# A nanobody against a DUF4258 domain-containing protein

The starting design is a nanobody that meets its target, a DUF4258 domain-containing protein from Thermodesulfobacteriota, mainly across strands and neighbouring loops. All structures and binding outcomes here are computed predictions, with no laboratory measurement behind them.

Target sequence: MSQLEWIKAIEEGAVEWSAHALKTMFERDISREAVTHVIRTGEVIEEYPEDRPFPSTLILGFWQNKPLHAVTAYDTAGGRLYIITAYAPDERHFQPDWKVRRIK

Starting nanobody: QVQLVESGGGLVQAGGSLRLSCTASGRTDSIFLMAWFRQAPGKEREFLATVMLNFGITYYMDSVKGRFTISRDKGKNTVYLQMDSLKPEDTAVYYCTARALSGGIGEYWGQGTQVTVSS

Computed backbone of the complex, before any changes:
């Protein structure tokens, strides 16, 4: 359901990139192509459906065999995908599967 | 980590105005969403308004739309809730919340500030 809508938004160019996301991606050498690939093909590992104005999600995917997380919000009414940030998950915060948070 | 502190609550006559402030400290550059909730006695918490900091998009529940305005201080870690045309039913504890990136998505809450609107 939601992922098909995200793919459509990417195909139509209805994607908004936060300044924070672009800065983080530049610092960590993560391309826009890598992030859109993760969103199209990745697995939703966390959801926050009560977030307003738009629900937030955390997506795990892989680019060139390296794990990436993308944090997105999707405007269902407007058909627009907002990229909050993207990063490579690390072992301090996630278990080796890159999905399960380590207990604080 | 992120800490949030609300201020500006108090007692006000119906029809009056108050401005609440929420100041964030800690890793504030990781905050991407800030919101206001309230909880009246004997009721569940009620979402009121939000701002997506990176995009400047605001959203209001119908119950406060047109009366309450969420805004932020430029270059500061402070978000405001301007409350106009206050009614006795607006009496509640008001909470500031944030979503921030902390090895994933985190949720943070302030201690709350009391607003009492007398008839």
């Amino acid at each position: 359901m939601s992922q098909l809508e995200w793919i459509k938004a990417i195909e139509e160019g209805a994607v908004e990139w936060s300044a924070h996301a672009l800065k983080t991606m530049f610092e960590r050498d993560i391309s826009r192509e890598a992030v859109t690939h993760v969103i199209r093909t990745g697995e939703v590992i966390e959801e926050y459906p009560e977030d307003r104005p738009f629900p937030s999600t955390l997506i795990l995917g892989f680019w060139q065999n390296k794990p990436l997380h993308a944090v997105t919000a999707y405007d269902t009414a407007g058909g627009r995908l907002y990229i909050i940030t993207a990063y490579a998950p690390d072992e301090r915060h996630f278990q080796p599967d890159w999905k399960v948070r380590r207990i604080k | 980590q992120v800490q949030l502190v609300e201020s500006g609550g108090g007692l006000v006559q119906a029809g009056g105005s108050l401005r609440l402030s929420c100041t964030a400290s800690g890793r504030t550059d990781s905050i991407f969403l800030m919101a206001w909730f309230r909880q009246a006695p004997g009721k569940e918490r009620e979402f009121l308004a939000t701002v997506m900091l990176n995009f400047g998009i605001t959203y209001y529940m119908d119950s406060v739309k047109g009366r309450f305005t969420i805004s932020r201080d430029k270059g500061k870690n402070t978000v405001y809730l301007q409350m106009d045309s206050l009614k006795p039913e607006d009496t509640a504890v008001y909470y500031c919340t944030a979503r921030a990136l902390s090895g994933g998505i985190g949720e943070y809450w302030g201690q709350g500030t009391q607003v009492t609107v007398s008839s």

Numbering runs sequentially along each chain, without an antibody scheme. Residues belong to the nanobody unless marked as the target's.

CDR1 touches target Ile84 and Asp51. CDR2 spreads over target Glu16 to Ser18, Arg52 to Phe54, and Tyr82, with framework Phe47 also meeting target Arg52. CDR3 reaches target Tyr48, Asp51, Val71, Thr85 and Arg101. Each trial modifies the baseline, the best design so far, and is compared with it.

## CDR1 and the flanks of CDR3

Trial 1 makes the swap Phe32→Leu, at a ring resting on target Ile84. Computed binding goes down sharply. Leucine keeps that contact and adds target His20, but Thr50 loses its hydrogen bond to the target Arg52 backbone and Met52 leaves target Tyr82. The flat ring may help seat the neighbouring CDR2.

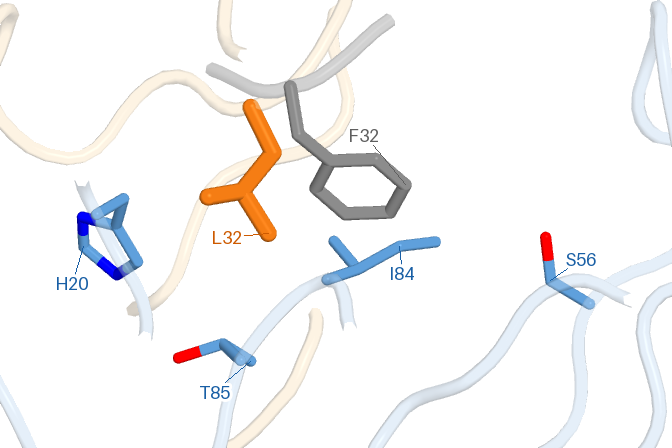
Phe32→Leu near target His20, Ser56, Ile84 and Thr85, with the old side chain gray, the new one orange and target residues blue. Here and below, any dashes link polar atoms that lie close in one sampled model; some don't hold up in repeat predictions, and the text doesn't count them.

Trial 2, Gly106→Lys, alters a residue with no lasting hold on the target. The swap is expected to hurt binding. Lysine finds no partner either, so contacts do not explain the loss; the loop may need glycine's flexibility.

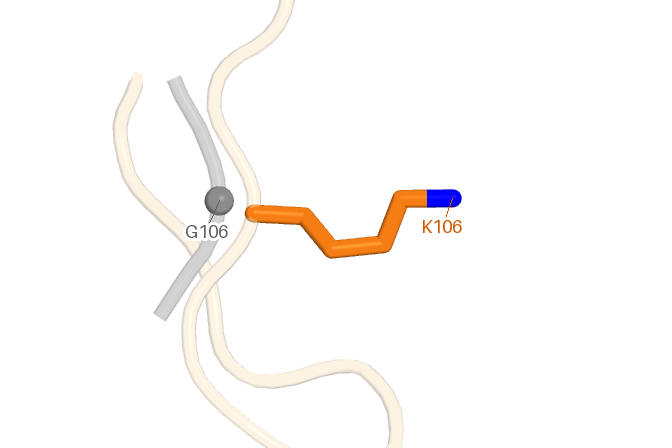
Gly106→Lys, with no target residue close enough to draw.

Trial 3 combines Arg99→Ile/Gly103→Arg. Arg99 lies against target Tyr48 and forms a salt bridge with target Asp51, while Gly103 only grazes target Tyr87, His93, Phe94 and Arg101. The predicted effect is strongly negative. No reliable binding arrangement emerges. Isoleucine cannot form the salt bridge, but this pair does not separate the two swaps.

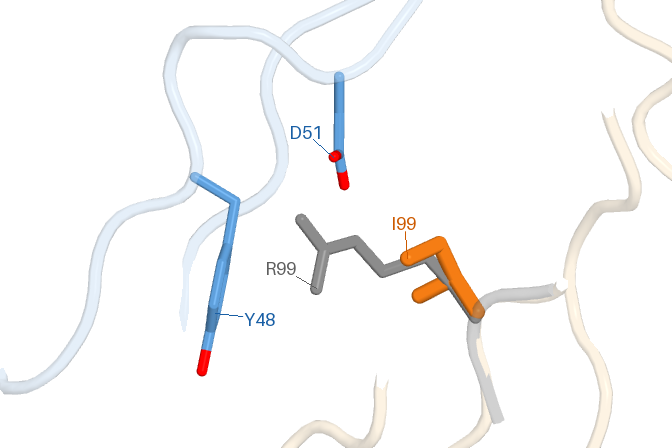
Arg99→Ile beside target Tyr48 and Asp51, with the variant laid onto the earlier design's pose.

## Along CDR2

In trial 4, Asn54→Phe replaces a side chain that touches target Ser18. It is predicted to improve binding. The ring retains that contact and extends to target His20 and Ile84, while Leu101 also meets target His20. A broad nonpolar side chain probably covers surface that asparagine leaves exposed. Phe54 enters the baseline.

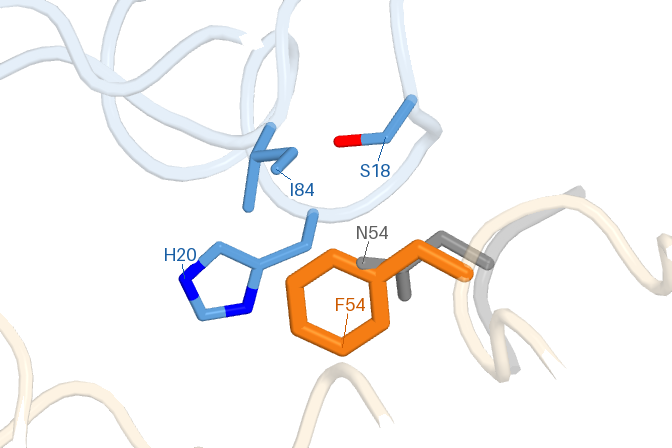
Asn54→Phe beside target Ser18, His20 and Ile84.

Trial 5, Tyr59→Gln, changes a residue lying against target Arg52 and Pro53. Computed binding goes up. Glutamine keeps both partners, and Thr50 now reaches target Pro53. The slimmer side chain may let CDR2 settle closer, though the contacts offer only a partial explanation. Gln59 is carried forward.

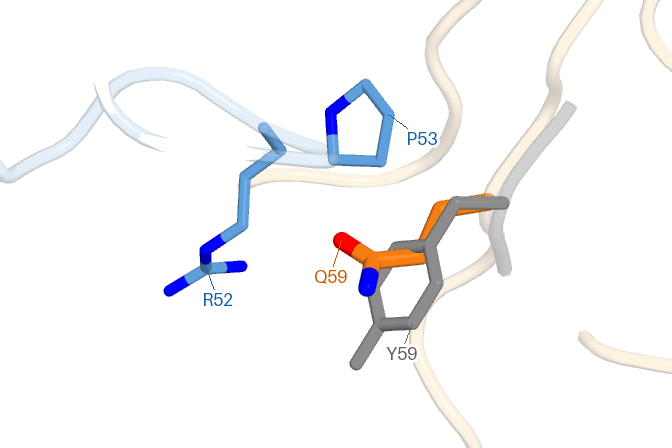
Tyr59→Gln beside target Arg52 and Pro53.

## Around target Asp51 and Pro53

Trial 6 tests Arg99→Met, at the residue contacting target Tyr48 and Asp51. The variant is predicted to bind much worse. Methionine touches target Tyr48 and Arg52, but the salt bridge disappears, as does Thr50's hold on target Arg52. A long side chain without the positive charge appears insufficient.

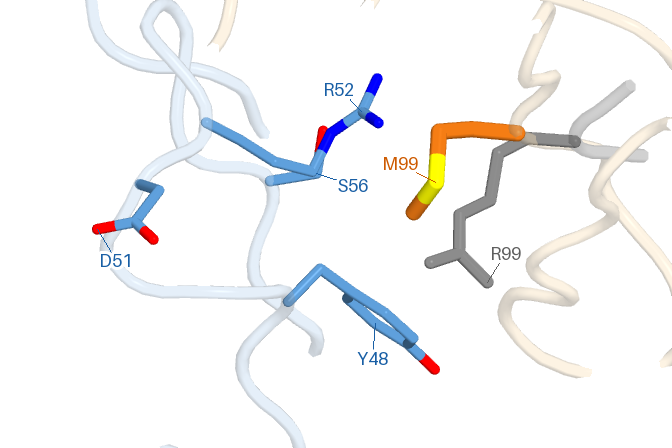
Arg99→Met among target Tyr48, Asp51, Arg52 and Ser56.

Trial 7 makes Arg99→Ile alone, replacing the same partner of target Tyr48 and Asp51. This is predicted to impair binding severely. The nanobody adopts a different pose, with Ile99 against target Ser18 and His20. Both uncharged replacements suggest that the salt bridge helps fix the nanobody's orientation.

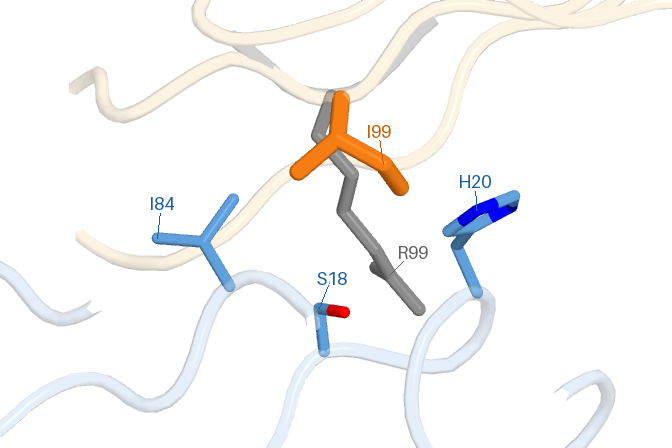
Arg99→Ile near target Ser18, His20 and Ile84, with the old binder laid onto the new pose.

Trial 8, Ile57→Gly, removes a side chain nestled against target Pro53, Phe54 and Tyr82. Computed binding falls steeply. Glycine keeps none of these contacts, and Leu33, Met52 and Gln59 each lose a partner. Although Phe55 gains contacts, the empty space probably loosens the whole hydrophobic cluster.

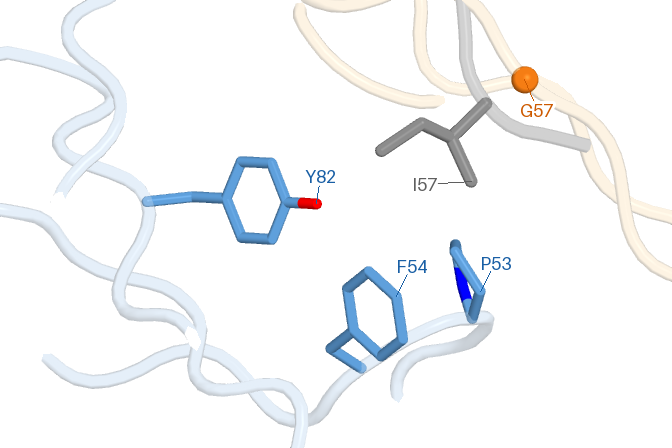
Ile57→Gly beside target Pro53, Phe54 and Tyr82.

## The CDR3 tip and the surface around target Ile84

Trial 9 is Gly103→Ala, where glycine brushes target Tyr87, His93, Phe94 and Arg101. Predicted binding is essentially unchanged. Alanine touches target His93 and its backbone hydrogen-bonds to target Arg101. There seems to be room for a side chain, but the baseline keeps glycine.

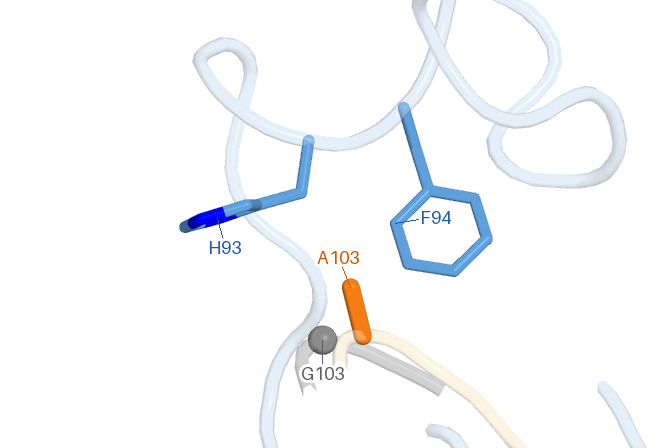
Gly103→Ala near target His93 and Phe94.

Trial 10, Phe32→Lys, revisits the ring on target Ile84. The predicted effect is negative. Lysine keeps that contact and adds a salt bridge to target Asp51 and a hydrogen bond to target Ser56. However, Met52 leaves target Tyr82 and Phe54 leaves target Ser18. As with leucine, losing the ring may disturb CDR2, and the new polar bonds do not appear to compensate.

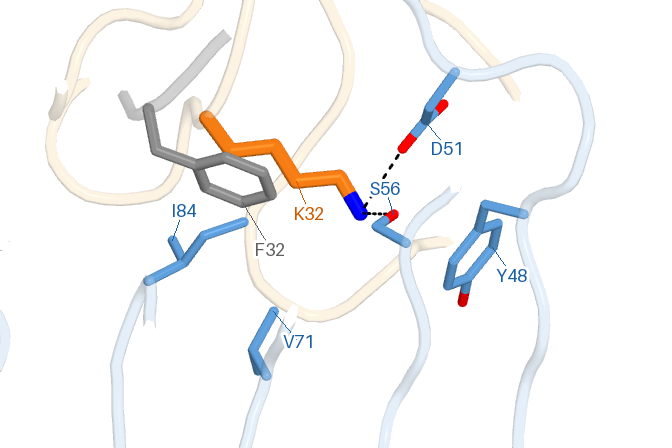
Phe32→Lys among target Tyr48, Asp51, Ser56, Val71 and Ile84.

Trial 11 applies Phe54→Ser to the ring spanning target Ser18, His20 and Ile84. It is expected to hurt binding. Serine reaches only target Ser18, as asparagine did, supporting the idea that wider coverage matters here.

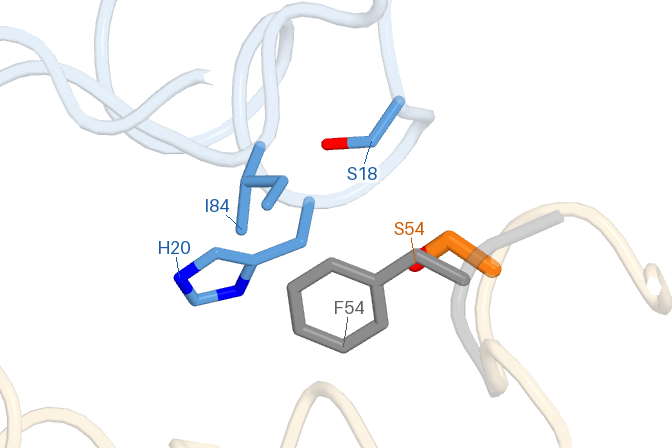
Phe54→Ser beside target Ser18, His20 and Ile84.

Trial 12 pairs Phe54→Leu/Gly104→Ser, changing that same ring and a glycine whose backbone hydrogen-bonds to target Tyr87. Computed binding drops substantially. Leucine misses target Ile84, Ser104 loses the hydrogen bond, and Ile105 comes away from target Tyr48 and Val71. Reduced coverage, a reshaped CDR3 or both could be responsible.

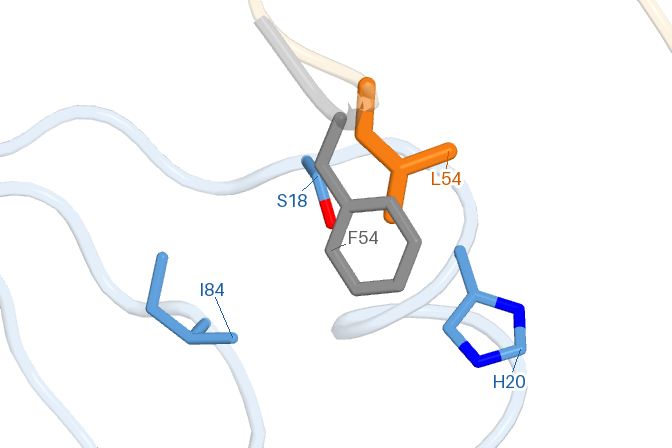
Phe54→Leu beside target Ser18, His20 and Ile84.

Trial 13 introduces Gly104→Arg/Ile105→Arg. Gly104 bonds to target Tyr87, while Ile105 rests on target Tyr48 and Val71 and bonds through its backbone to target Arg101. The pair is predicted to impair binding. Arg104 has no persistent partner, and Arg105 touches target Glu46 and Tyr48 but loses the other two. Bulky charged residues may fit this stretch poorly, though neither swap is tested alone.

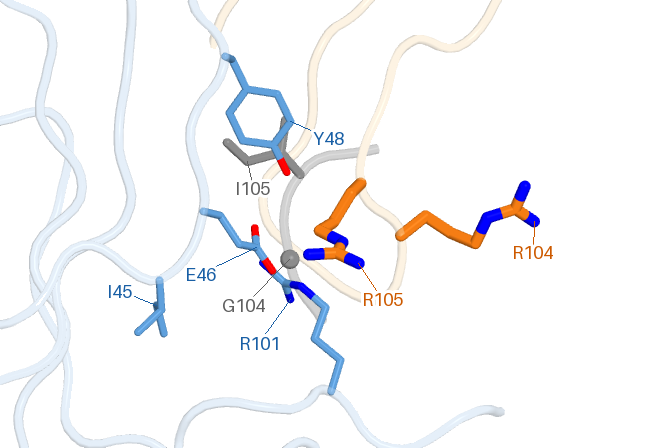
Gly104→Arg/Ile105→Arg near target Glu46, Tyr48 and Arg101, with the old binder laid onto the new pose.

## Target Arg52, His93 and the Glu16 strand

Trial 14 joins Phe32→Tyr/Thr50→Val. Phe32 touches target Ile84; Thr50 contacts target Arg52 and Pro53 and hydrogen-bonds to the former's backbone. Computed binding stays about level. Both new residues keep the same neighbours, although valine cannot make the hydrogen bond. Preserving shape may be enough, unless opposing effects cancel. Neither swap is retained.

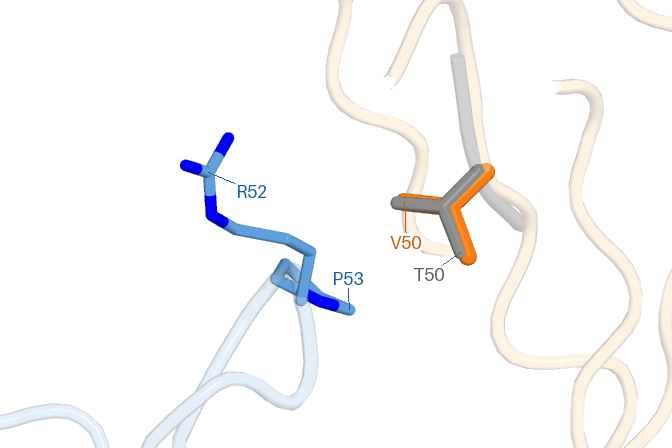
Thr50→Val beside target Arg52 and Pro53.

Trial 15, Gly103→Pro, returns to the glycine skimming target Tyr87, His93, Phe94 and Arg101. The predicted effect is neutral. Proline lies against target His93 and Phe94, with a backbone hydrogen bond to target Arg101. The position apparently tolerates rigidity, but extra contact brings no clear gain, and the baseline stands.

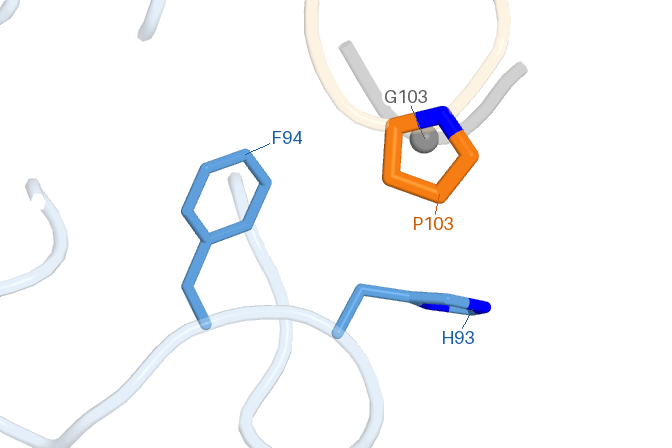
Gly103→Pro near target His93 and Phe94.

Trial 16 makes Phe55→Glu, at a ring covering target Glu16, Trp17, Ser18 and Tyr82. The variant is predicted to bind worse. Glutamate keeps only the last two contacts. It offers less nonpolar surface, and its charge may be repelled by target Glu16.

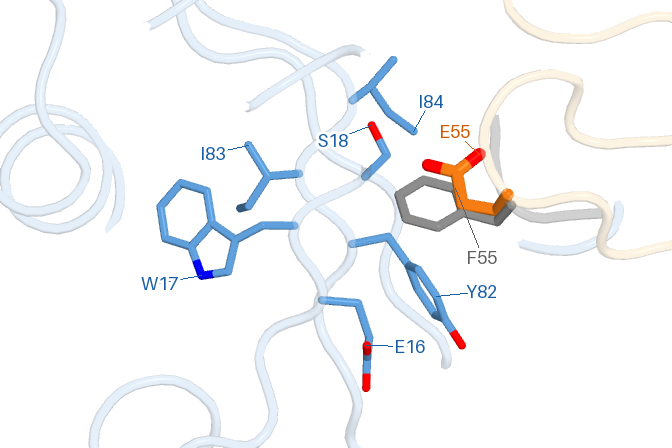
Phe55→Glu near target Glu16, Trp17, Ser18 and Tyr82.

Trial 17 combines Leu101→Ile/Gly103→Asn. Leu101 touches target His20, Val71 and Thr85, and Gly103 sits loosely by target Tyr87, His93, Phe94 and Arg101. Together the swaps are expected to help binding. Ile101 trades target His20 for target Tyr87. Asn103 contacts target His93 and Phe94, hydrogen-bonds to the histidine, and bonds through its backbone to target Arg101. Ile105 gains backbone hydrogen bonds to target Glu46 and Tyr48. The bond to the histidine, absent with alanine and proline, may contribute, but neither swap can be credited alone. Both join the baseline.

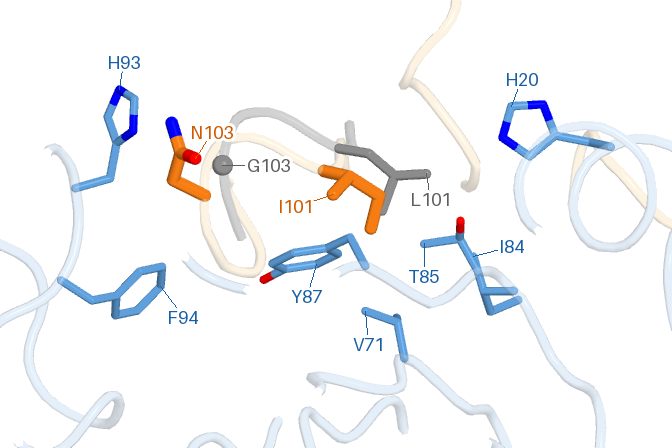
Leu101→Ile/Gly103→Asn among target Val71, Thr85, Tyr87, His93 and Phe94.

Trial 18, Phe54→Arg/Phe55→Ile, replaces the ring on target Ser18, His20 and Ile84 and the ring on target Glu16, Trp17, Ser18 and Tyr82. Computed binding goes down. Arginine hydrogen-bonds to target His20 and the target Ile84 backbone, while isoleucine retains only target Tyr82. The new bonds probably cannot offset the lost aromatic coverage, though each swap's share is unknown.

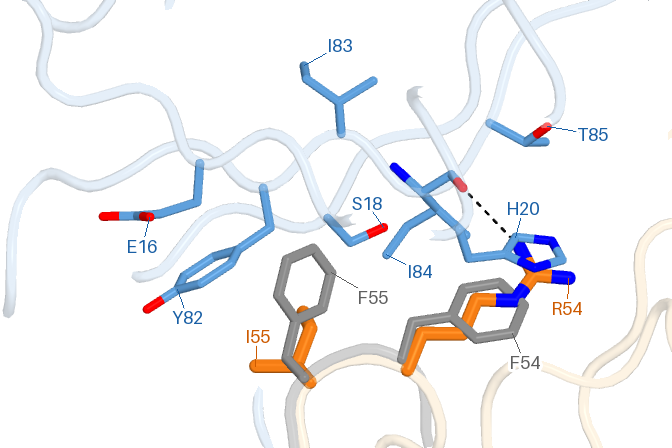
Phe54→Arg/Phe55→Ile near target Glu16, Ser18, His20, Tyr82 and Ile84.

## The assembled interface

The best design comes from trial 17 and carries Asn54→Phe/Tyr59→Gln/Leu101→Ile/Gly103→Asn. It is predicted to bind much better than the start, with a confidently modelled interface.

Final nanobody: QVQLVESGGGLVQAGGSLRLSCTASGRTDSIFLMAWFRQAPGKEREFLATVMLFFGITQYMDSVKGRFTISRDKGKNTVYLQMDSLKPEDTAVYYCTARAISNGIGEYWGQGTQVTVSS

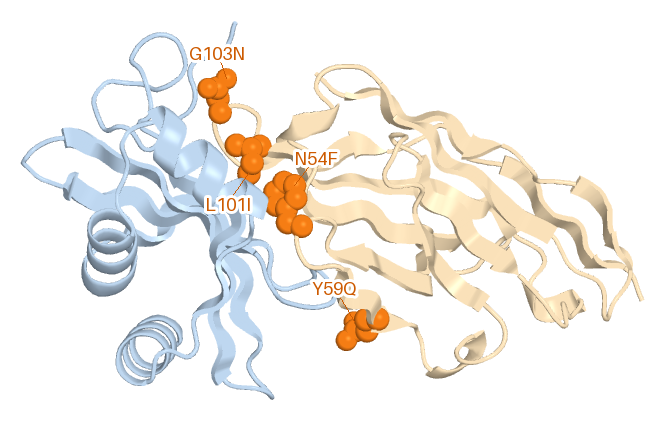
The whole final complex, with the target pale blue, the binder pale orange and side chains that differ from the start as orange spheres.

The predictions favor an arginine at nanobody position 99, paired with target Asp51, within a largely nonpolar interface. They favor aromatic rings at 32 and 54 around target Ile84, another at 55 over target Glu16 to Ser18, and a hydrophobic side chain such as isoleucine at 57 against target Pro53, Phe54 and Tyr82. Glutamine is preferred to tyrosine at 59.

In CDR3, they favor Ile101 together with Asn103, reaching target Tyr87, His93 and Phe94. Gly106 is worth keeping, as are Gly104 and Ile105, though the evidence for those two comes only from combined swaps. The changes to avoid are removing the charge at 99, emptying position 57, shrinking 54 to a small polar residue, and trading the aromatic rings for charged side chains, even when these offer new polar bonds.